The target is a glycosyltransferase from Alphaproteobacteria.

Target sequence: MNRRPEGFEKPRIVPPAKQVPDLSFVIPAFNEAGNIARTVAQVEAHARRLVPSFEIIIVDDGSLDGTFEESRELCARYPLRVLRLSRNFGKEHAIMAGLERTVGSAVVILDADLQEPLFHLET

Starting nanobody, numbered sequentially along its chain: QVQLQESGGGLVQPGGSLRLSCAASGRNFSIKMASWFRQAPGKEREFVAVANWVRGARFYADSVQGRFTVSRDDAKNTVYLQMNSLKPEDTAVYYCAILVRVGPTRSEFYWGQGTQVTVSS

Predicted complex (target, then binder):
Amino acid sequence: MNRRPEGFEKPRIVPPAKQVPDLSFVIPAFNEAGNIARTVAQVEAHARRLVPSFEIIIVDDGSLDGTFEESRELCARYPLRVLRLSRNFGKEHAIMAGLERTVGSAVVILDADLQEPLFHLET
Amino acid sequence: QVQLQESGGGLVQPGGSLRLSCAASGRNFSIKMASWFRQAPGKEREFVAVANWVRGARFYADSVQGRFTVSRDDAKNTVYLQMNSLKPEDTAVYYCAILVRVGPTRSEFYWGQGTQVTVSS
Repeated sequence: MNRRPEGFEKPRIVPPAKQVPDLSFVIPAFNEAGNIARTVAQVEAHARRLVPSFEIIIVDDGSLDGTFEESRELCARYPLRVLRLSRNFGKEHAIMAGLERTVGSAVVILDADLQEPLFHLET
Repeated sequence: QVQLQESGGGLVQPGGSLRLSCAASGRNFSIKMASWFRQAPGKEREFVAVANWVRGARFYADSVQGRFTVSRDDAKNTVYLQMNSLKPEDTAVYYCAILVRVGPTRSEFYWGQGTQVTVSS
């Protein structure tokens, strides 16, 4: 291990059931209260059918409504993390922040309202 | 403060190649991660590619996979997007974005101003 990310701790490796997730989902969100719970449920159900392991990262881009609170409440029910940005920086910035935190072998970027998949990214 | 200057855009025929550059200038920084976005006329900006040099990973949108490559030159603090086998649907303004380390525990995001790529006969 010749390099570590600035400000990050070394990840703990969990044997043998979960090493590296197959997919990381990045969901940038700004003022998406009322949509987040549905989106997470749909992503979780879909991902369970596709891969044995996954992670979900919601990036709250400084929302002014209840987006962060709804997202945080979902952490009790779903395997997800919520990143809160200090203010609205824009969708691309939120995507970058989420991508920095991913550890999966492939990445899917989704809009919070799920009208269309944004991107599917592979190594 | 870091400033970005994008270059390398232009007009090219279908099937051609271009290399975009995103040159970073400033003091006491290193590039940890870089991405490229593009915006075609009348469309929302979309994600193209990212390289995460801390993790050693590169990711590409499905529409460019196998045709585009992100790289960097650390000596020049410059990030590149090599674009091969260009298609008319690749026509867009391309923007680079970088995550730089500016202190022992601090990172910052910076955006370029955009460079036009036009793929047309």

All structures and binding effects described here are computed, and none is measured.

## Variant 1

Is M33Q+F109D expected to enhance binding over the starting nanobody, the first reference?

Prediction: No, it greatly reduces binding. In the reference, binder M33 in CDR1 lies against target M96, L99 and E100, and binder F109 in CDR3 against target H93 and M96. The variant has no reliable pose. Polar and charged side chains probably cover this largely hydrophobic patch poorly, though the two effects cannot be separated.

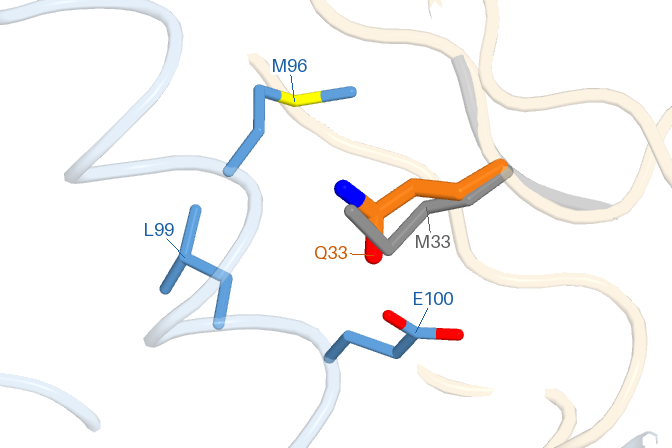
M33Q is overlaid on the reference pose near target M96, L99 and E100, with the old side chain gray, the new one orange and target residues blue. The close-ups each come from a single predicted structure, whose polar contacts are dashed; a bond that most other predictions lack is treated as absent in the text.

## Variant 2

Compared with the reference, does F59L improve predicted binding?

Prediction: No, binding declines sharply. Binder F59 in CDR2 rests on target S105, A106, V107 and L121, mostly strand residues. With leucine, the nanobody cannot be placed with confidence. Leucine is also hydrophobic, so the ring's size and flat shape seem to matter.

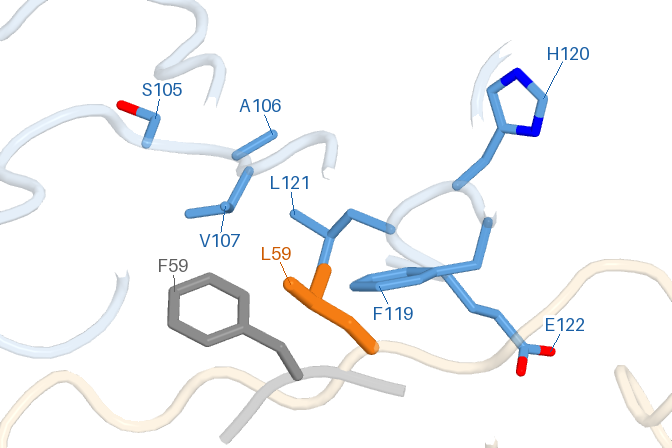
F59L is shown with target S105 to V107 and F119 to E122.

## Variant 3

Is R55D modelled as a stronger or weaker binder than the reference?

Prediction: Much weaker. Binder R55 in CDR2 hydrogen-bonds to the backbone of target loop residues V103 and G104 and leans on V103. No dependable pose remains with aspartate, which is shorter and cannot donate hydrogen bonds to backbone carbonyls, a likely cause.

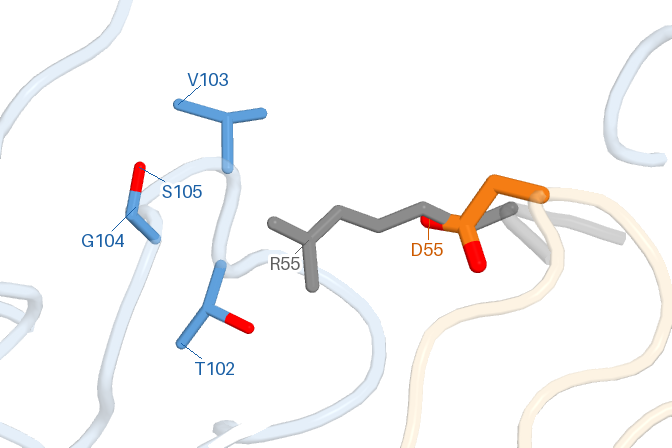
R55D is overlaid on the reference pose beside target T102 to S105.

## Variant 4

Does R55Y+F59Y+S107G enhance predicted binding?

Prediction: No, it reduces binding greatly. In the reference, binder R55 holds the target loop and binder F59 the strands, while binder S107 has no lasting contact. The variant's placement is uncertain. Losing arginine's hydrogen bonds or burying a new hydroxyl at position 59 could each be costly.

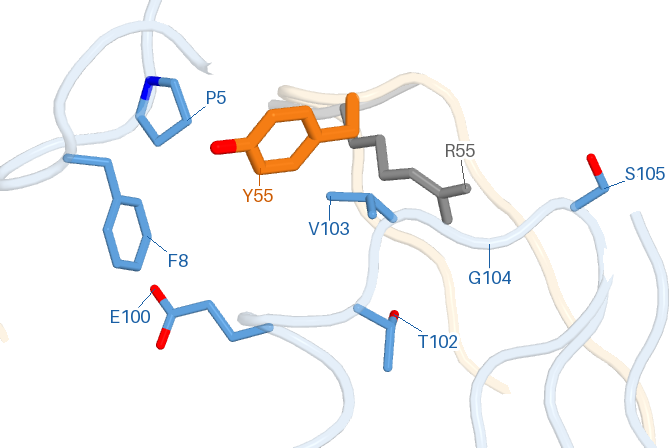
R55Y is overlaid on the reference pose with target P5, F8, E100 and T102 to S105.

## Variant 5

Against the reference, does K32R+M33L show improved computed binding?

Prediction: Yes, binding improves, and this variant becomes the reference. Binder R32 keeps lysine's salt bridge to target E100, and binder L33 keeps methionine's contacts with target M96, L99 and E100. Elsewhere, binder R55, Y60 and D62 gain hydrogen bonds to the backbone of target T102, E122 and H120, respectively, while binder F47 and V50 lose some packing. These conservative replacements may seat the nanobody better, but neither is tested alone.

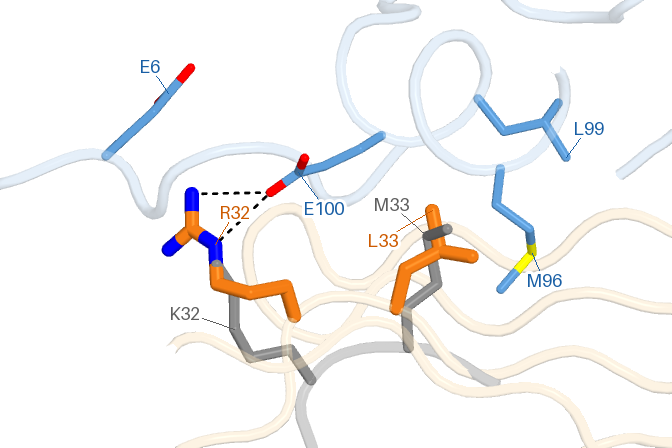
K32R and M33L appear with target E6, M96, L99 and E100.

## Variant 6

Is F59L predicted to bind more strongly or more weakly than this new reference?

Prediction: Much more weakly. Binder F59 here touches target V107, L121, E122 and T123, and leucine again leaves no trustworthy pose. The same result in two backgrounds suggests that the ring anchors the nanobody on these strands.

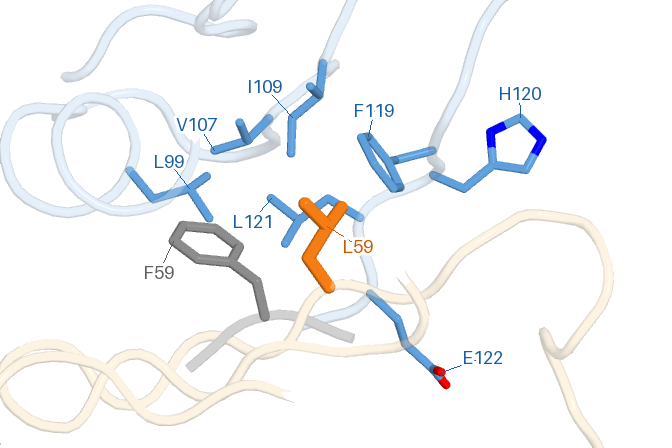
F59L is drawn with target L99, V107, I109 and F119 to E122.

## Variant 7

Does S107P enhance modelled binding?

Prediction: Yes, it enhances binding and is carried forward. Neither serine nor proline at this CDR3 position makes a steady target contact here, so the effect appears indirect. Binder R32 gains packing against target E100, binder N52 bonds to that residue's backbone, and binder A97 meets target M96 as binder S35 leaves it. Proline may stiffen CDR3 in a useful shape.

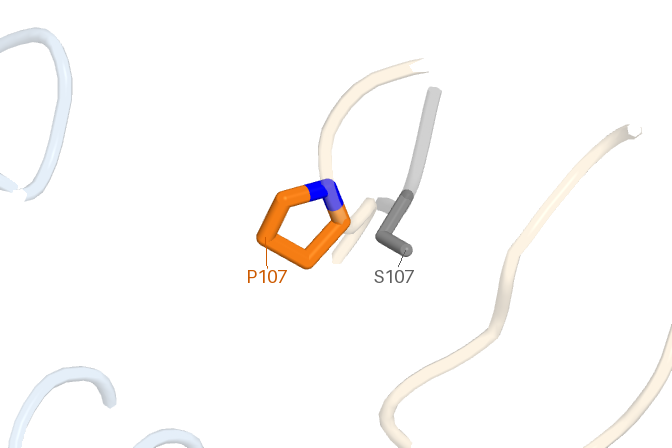
S107P is shown with no target residue near enough to draw.

## Variant 8

Compared with the reference, does L33Q+L99I+G103S improve predicted binding?

Prediction: No, binding declines steeply, and the nanobody docks differently. Binder L33 and L99 both cover target M96 and E100 in the reference. Afterward, binder Q33 sits against target A106 and V107, bonding to the latter's backbone, and binder I99 only grazes target L99 and V107. Binder position 103 has no steady contact either way. The new hydrogen bond apparently cannot make up for lost packing on the helix.

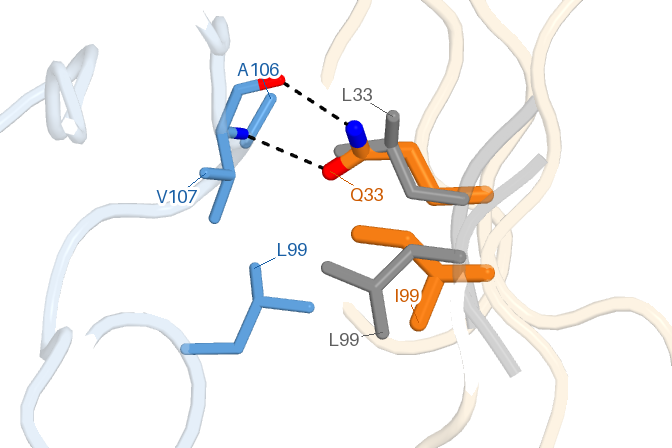
L33Q and L99I appear with target L99, A106 and V107, the old binder overlaid on the variant's pose.

## Variant 9

Is L33I+N52D+R106L expected to be a stronger or weaker binder than the reference?

Prediction: Far weaker. In the reference, binder L33 sits on the target helix, binder N52 bonds to the backbone of target E100, and binder R106 has no stable partner. The variant yields no reliable pose. Aspartate might be repelled by E100, or isoleucine's branching might fit poorly, but the cause is unresolved.

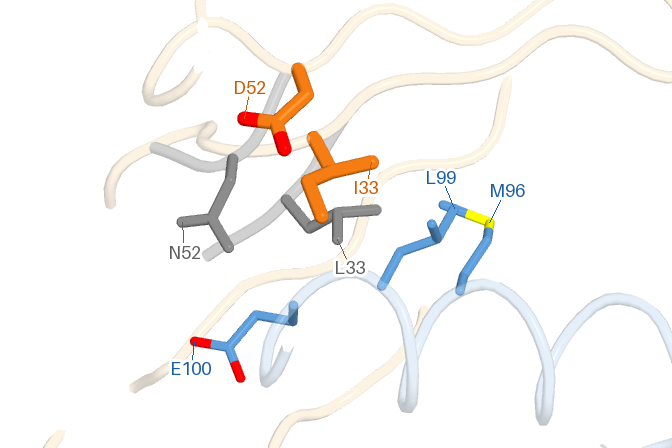
L33I and N52D are shown with target M96, L99 and E100.

## Variant 10

Does F59L+F109L enhance computed binding?

Prediction: No, it reduces binding severely. The binder gives up the F59 ring on the target strands and the F109 ring against target F89, H93 and M96, and no convincing pose emerges. F59L alone is damaging in earlier backgrounds and could explain this, so little can be inferred about F109L.

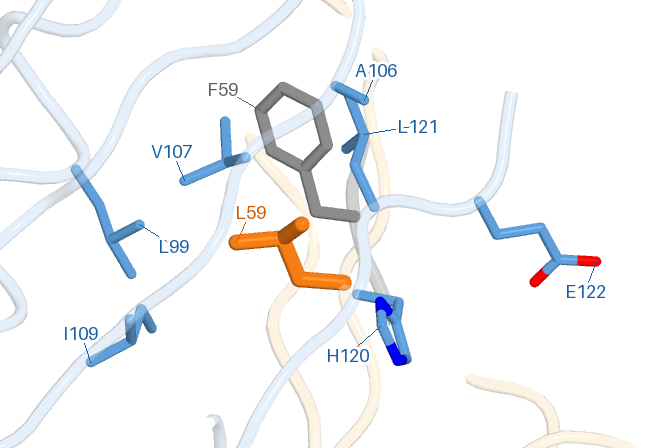
F59L appears among target L99, A106, V107, I109 and H120 to E122.

## Variant 11

Relative to the reference, is predicted binding improved by L33Q+F109V?

Prediction: No, binding declines greatly. Binder L33 and F109 both press on target M96, and without them the nanobody's position is uncertain. Every variant with Q33 fares badly, which suggests a need for a nonpolar side chain there, although glutamine is never tried alone.

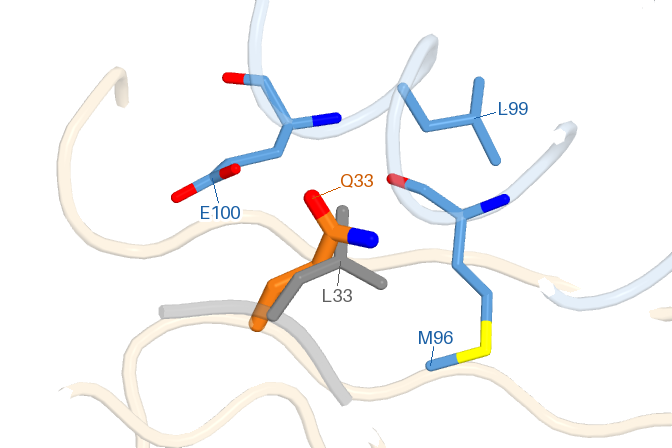
L33Q is overlaid on the reference pose near target M96, L99 and E100.

## Variant 12

Is T105D+R106D+F109L modelled as a stronger or weaker binder than the reference?

Prediction: Stronger, and all three replacements enter the reference. Where binder R106 has no steady contact, D106 hydrogen-bonds to the side chain and backbone of target S86 and nestles against target S86 and F89. Binder L109 keeps phenylalanine's contacts with target H93 and M96, though not F89, and binder position 105 stays unengaged. Nearby packing also changes, with binder F47 gaining target I95 and M96 and binder F37 losing target E92. Aspartate, a short hydrogen-bond acceptor, plausibly suits the S86 loop, but its contribution is not isolated.

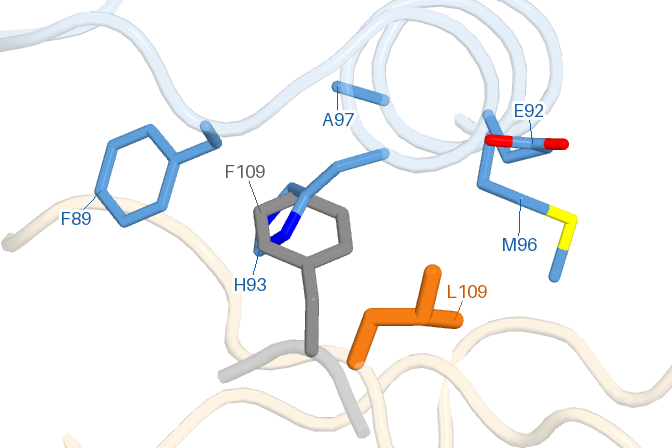
F109L is drawn with target F89, E92, H93, M96 and A97.

## Variant 13

Does G56V+L99I+L109H enhance predicted binding?

Prediction: No, it reduces binding greatly. Binder H109 retains leucine's contacts, adds a hydrogen bond to target H93 and reaches target A97. Binder I99 still touches target M96 and E100, and binder position 56 remains without a steady partner. However, the pose shifts: binder E46 leaves target F119, and binder F47 leaves target I95 and M96. These losses may outweigh the gains, which include framework packing on target E92.

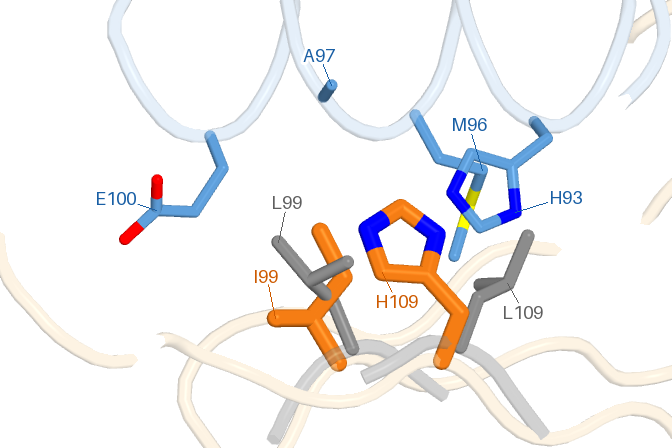
L109H and L99I appear with target H93, M96, A97 and E100, the old binder overlaid on the variant's pose.

## Variant 14

Compared with the reference, does L99K improve computed binding?

Prediction: No, binding drops sharply. Binder L99 in CDR3 lies against target M96 and E100, and lysine leaves no credible pose. Although lysine could in principle pair with E100, burying its charge beside M96 probably costs more than that pairing offers.

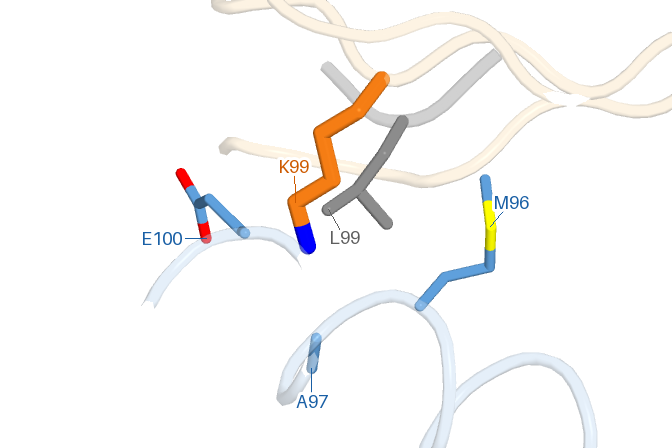
L99K is overlaid on the reference pose by target M96, A97 and E100.

## Variant 15

Is S35G+G56P+L109F predicted to be a stronger or weaker binder than the reference?

Prediction: Much weaker. Glycine removes the contact of binder S35 with target M96, binder P56 is as unengaged as G56, and binder F109 meets target H93 and M96 as leucine does. Binder F47 also loses target I95 and M96. Since earlier references tolerate F109, lost packing at position 35 or a CDR2 backbone strained by proline seems the likelier cause.

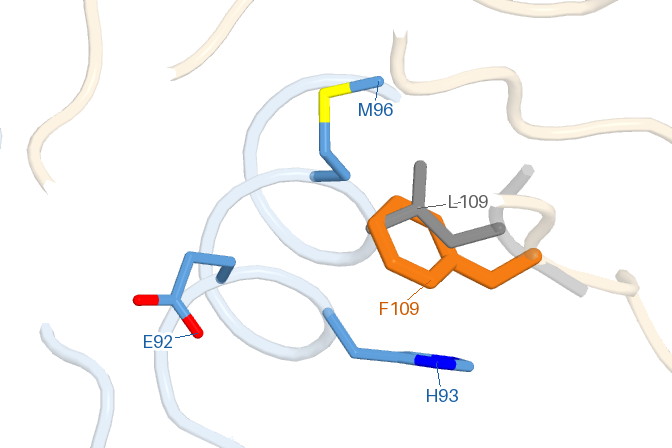
L109F is shown with target E92, H93 and M96.

## Variant 16

Does L33V+D106R enhance modelled binding?

Prediction: No, it reduces binding. Binder V33 keeps target M96 and L99 and adds E100. Binder R106 merely brushes target S86, without aspartate's hydrogen bonds, and the backbone of binder P107 loses a hydrogen bond that it makes to target H93 in the reference. A looser CDR3 is a reasonable explanation, though valine may contribute.

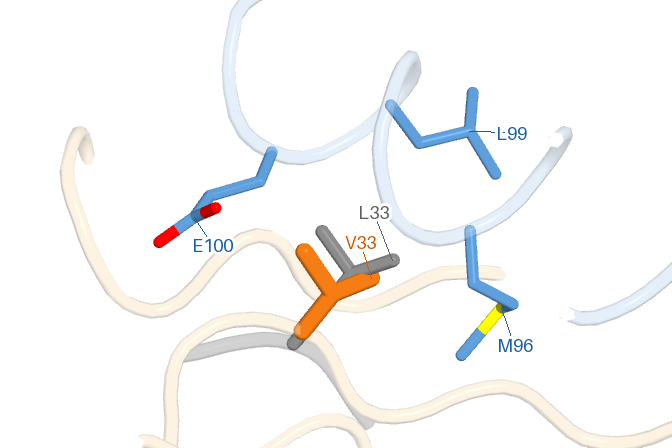
L33V appears with target M96, L99 and E100.

## Variant 17

Against the reference, does R32K+A57R+D106R improve predicted binding?

Prediction: No, binding declines greatly. Binder K32 lacks arginine's salt bridge to target E100, and binder R106 only skims target S86 and F89. Binder position 57 gains just a faint contact with target V103 and G104, while neighboring binder R55 loses its bonds to target T102 and G104. Lysine does form the salt bridge in the starting nanobody, so the damage probably reflects the combination.

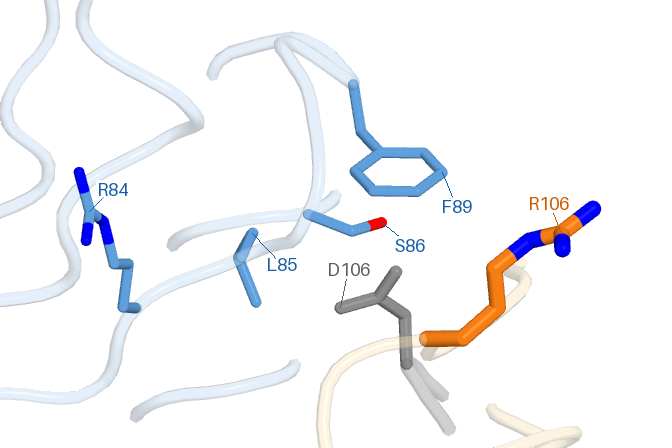
D106R is drawn with target R84, L85, S86 and F89.

## Variant 18

Is R58E expected to be a stronger or weaker binder than the reference?

Prediction: Neither, it is about on par, and the reference stays. Arginine and glutamate at this CDR2 position both make only glancing contact with target E122 and T123, which may be why reversing the charge matters so little.

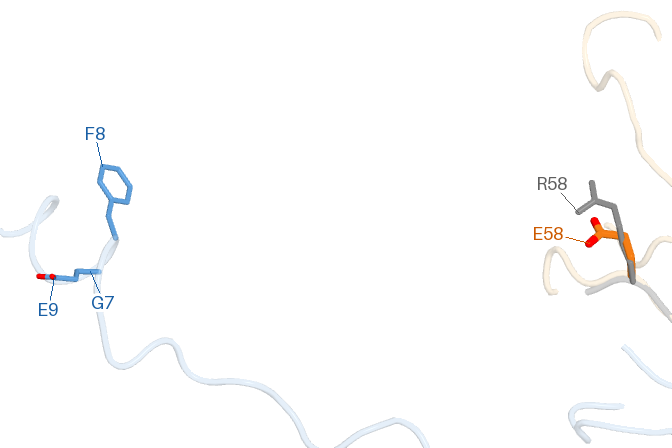
R58E is shown with target G7, F8 and E9.

## What the predictions favor

The best design overall is variant 12, which carries K32R+M33L+T105D+R106D+S107P+F109L. It is predicted to bind far better than the starting nanobody, with a confidently modelled interface.

Final sequence: QVQLQESGGGLVQPGGSLRLSCAASGRNFSIRLASWFRQAPGKEREFVAVANWVRGARFYADSVQGRFTVSRDDAKNTVYLQMNSLKPEDTAVYYCAILVRVGPDDPELYWGQGTQVTVSS

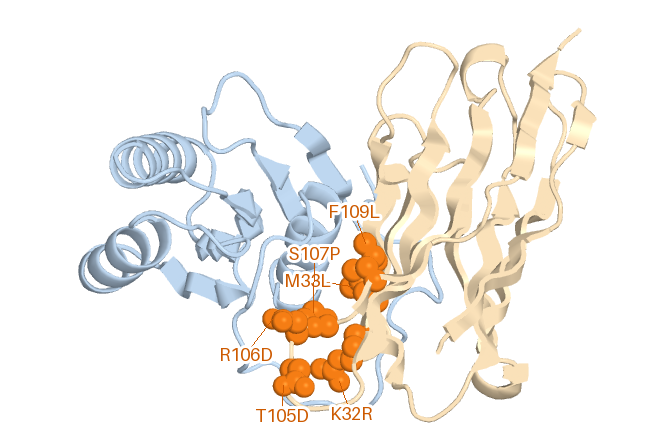
The whole final complex is shown with the target pale blue, the binder pale orange and side chains that differ from the start as orange spheres.

The predictions favor nonpolar cover for the target helix around M96. Leucines at binder positions 33, 99 and 109 supply it, supported by S35 and the framework rings F37 and F47. Beside that patch, binder R32 and R101 form salt bridges with target E100.

Beyond the helix, they favor phenylalanine at binder position 59 against target V107 and L121, and arginine at position 55 to bond with the backbone of target T102 to G104. In CDR3, they favor proline at 107 and, on evidence from combined replacements only, aspartate at 106 facing target S86.

The clearest replacements to avoid in the binder are F59L, R55D and L99K, each predicted to be very damaging alone. Glutamine at 33 and polar side chains at 109 also look unfavorable, though they appear only alongside other changes. An added hydrogen bond is not expected to help if the surrounding hydrophobic packing is lost.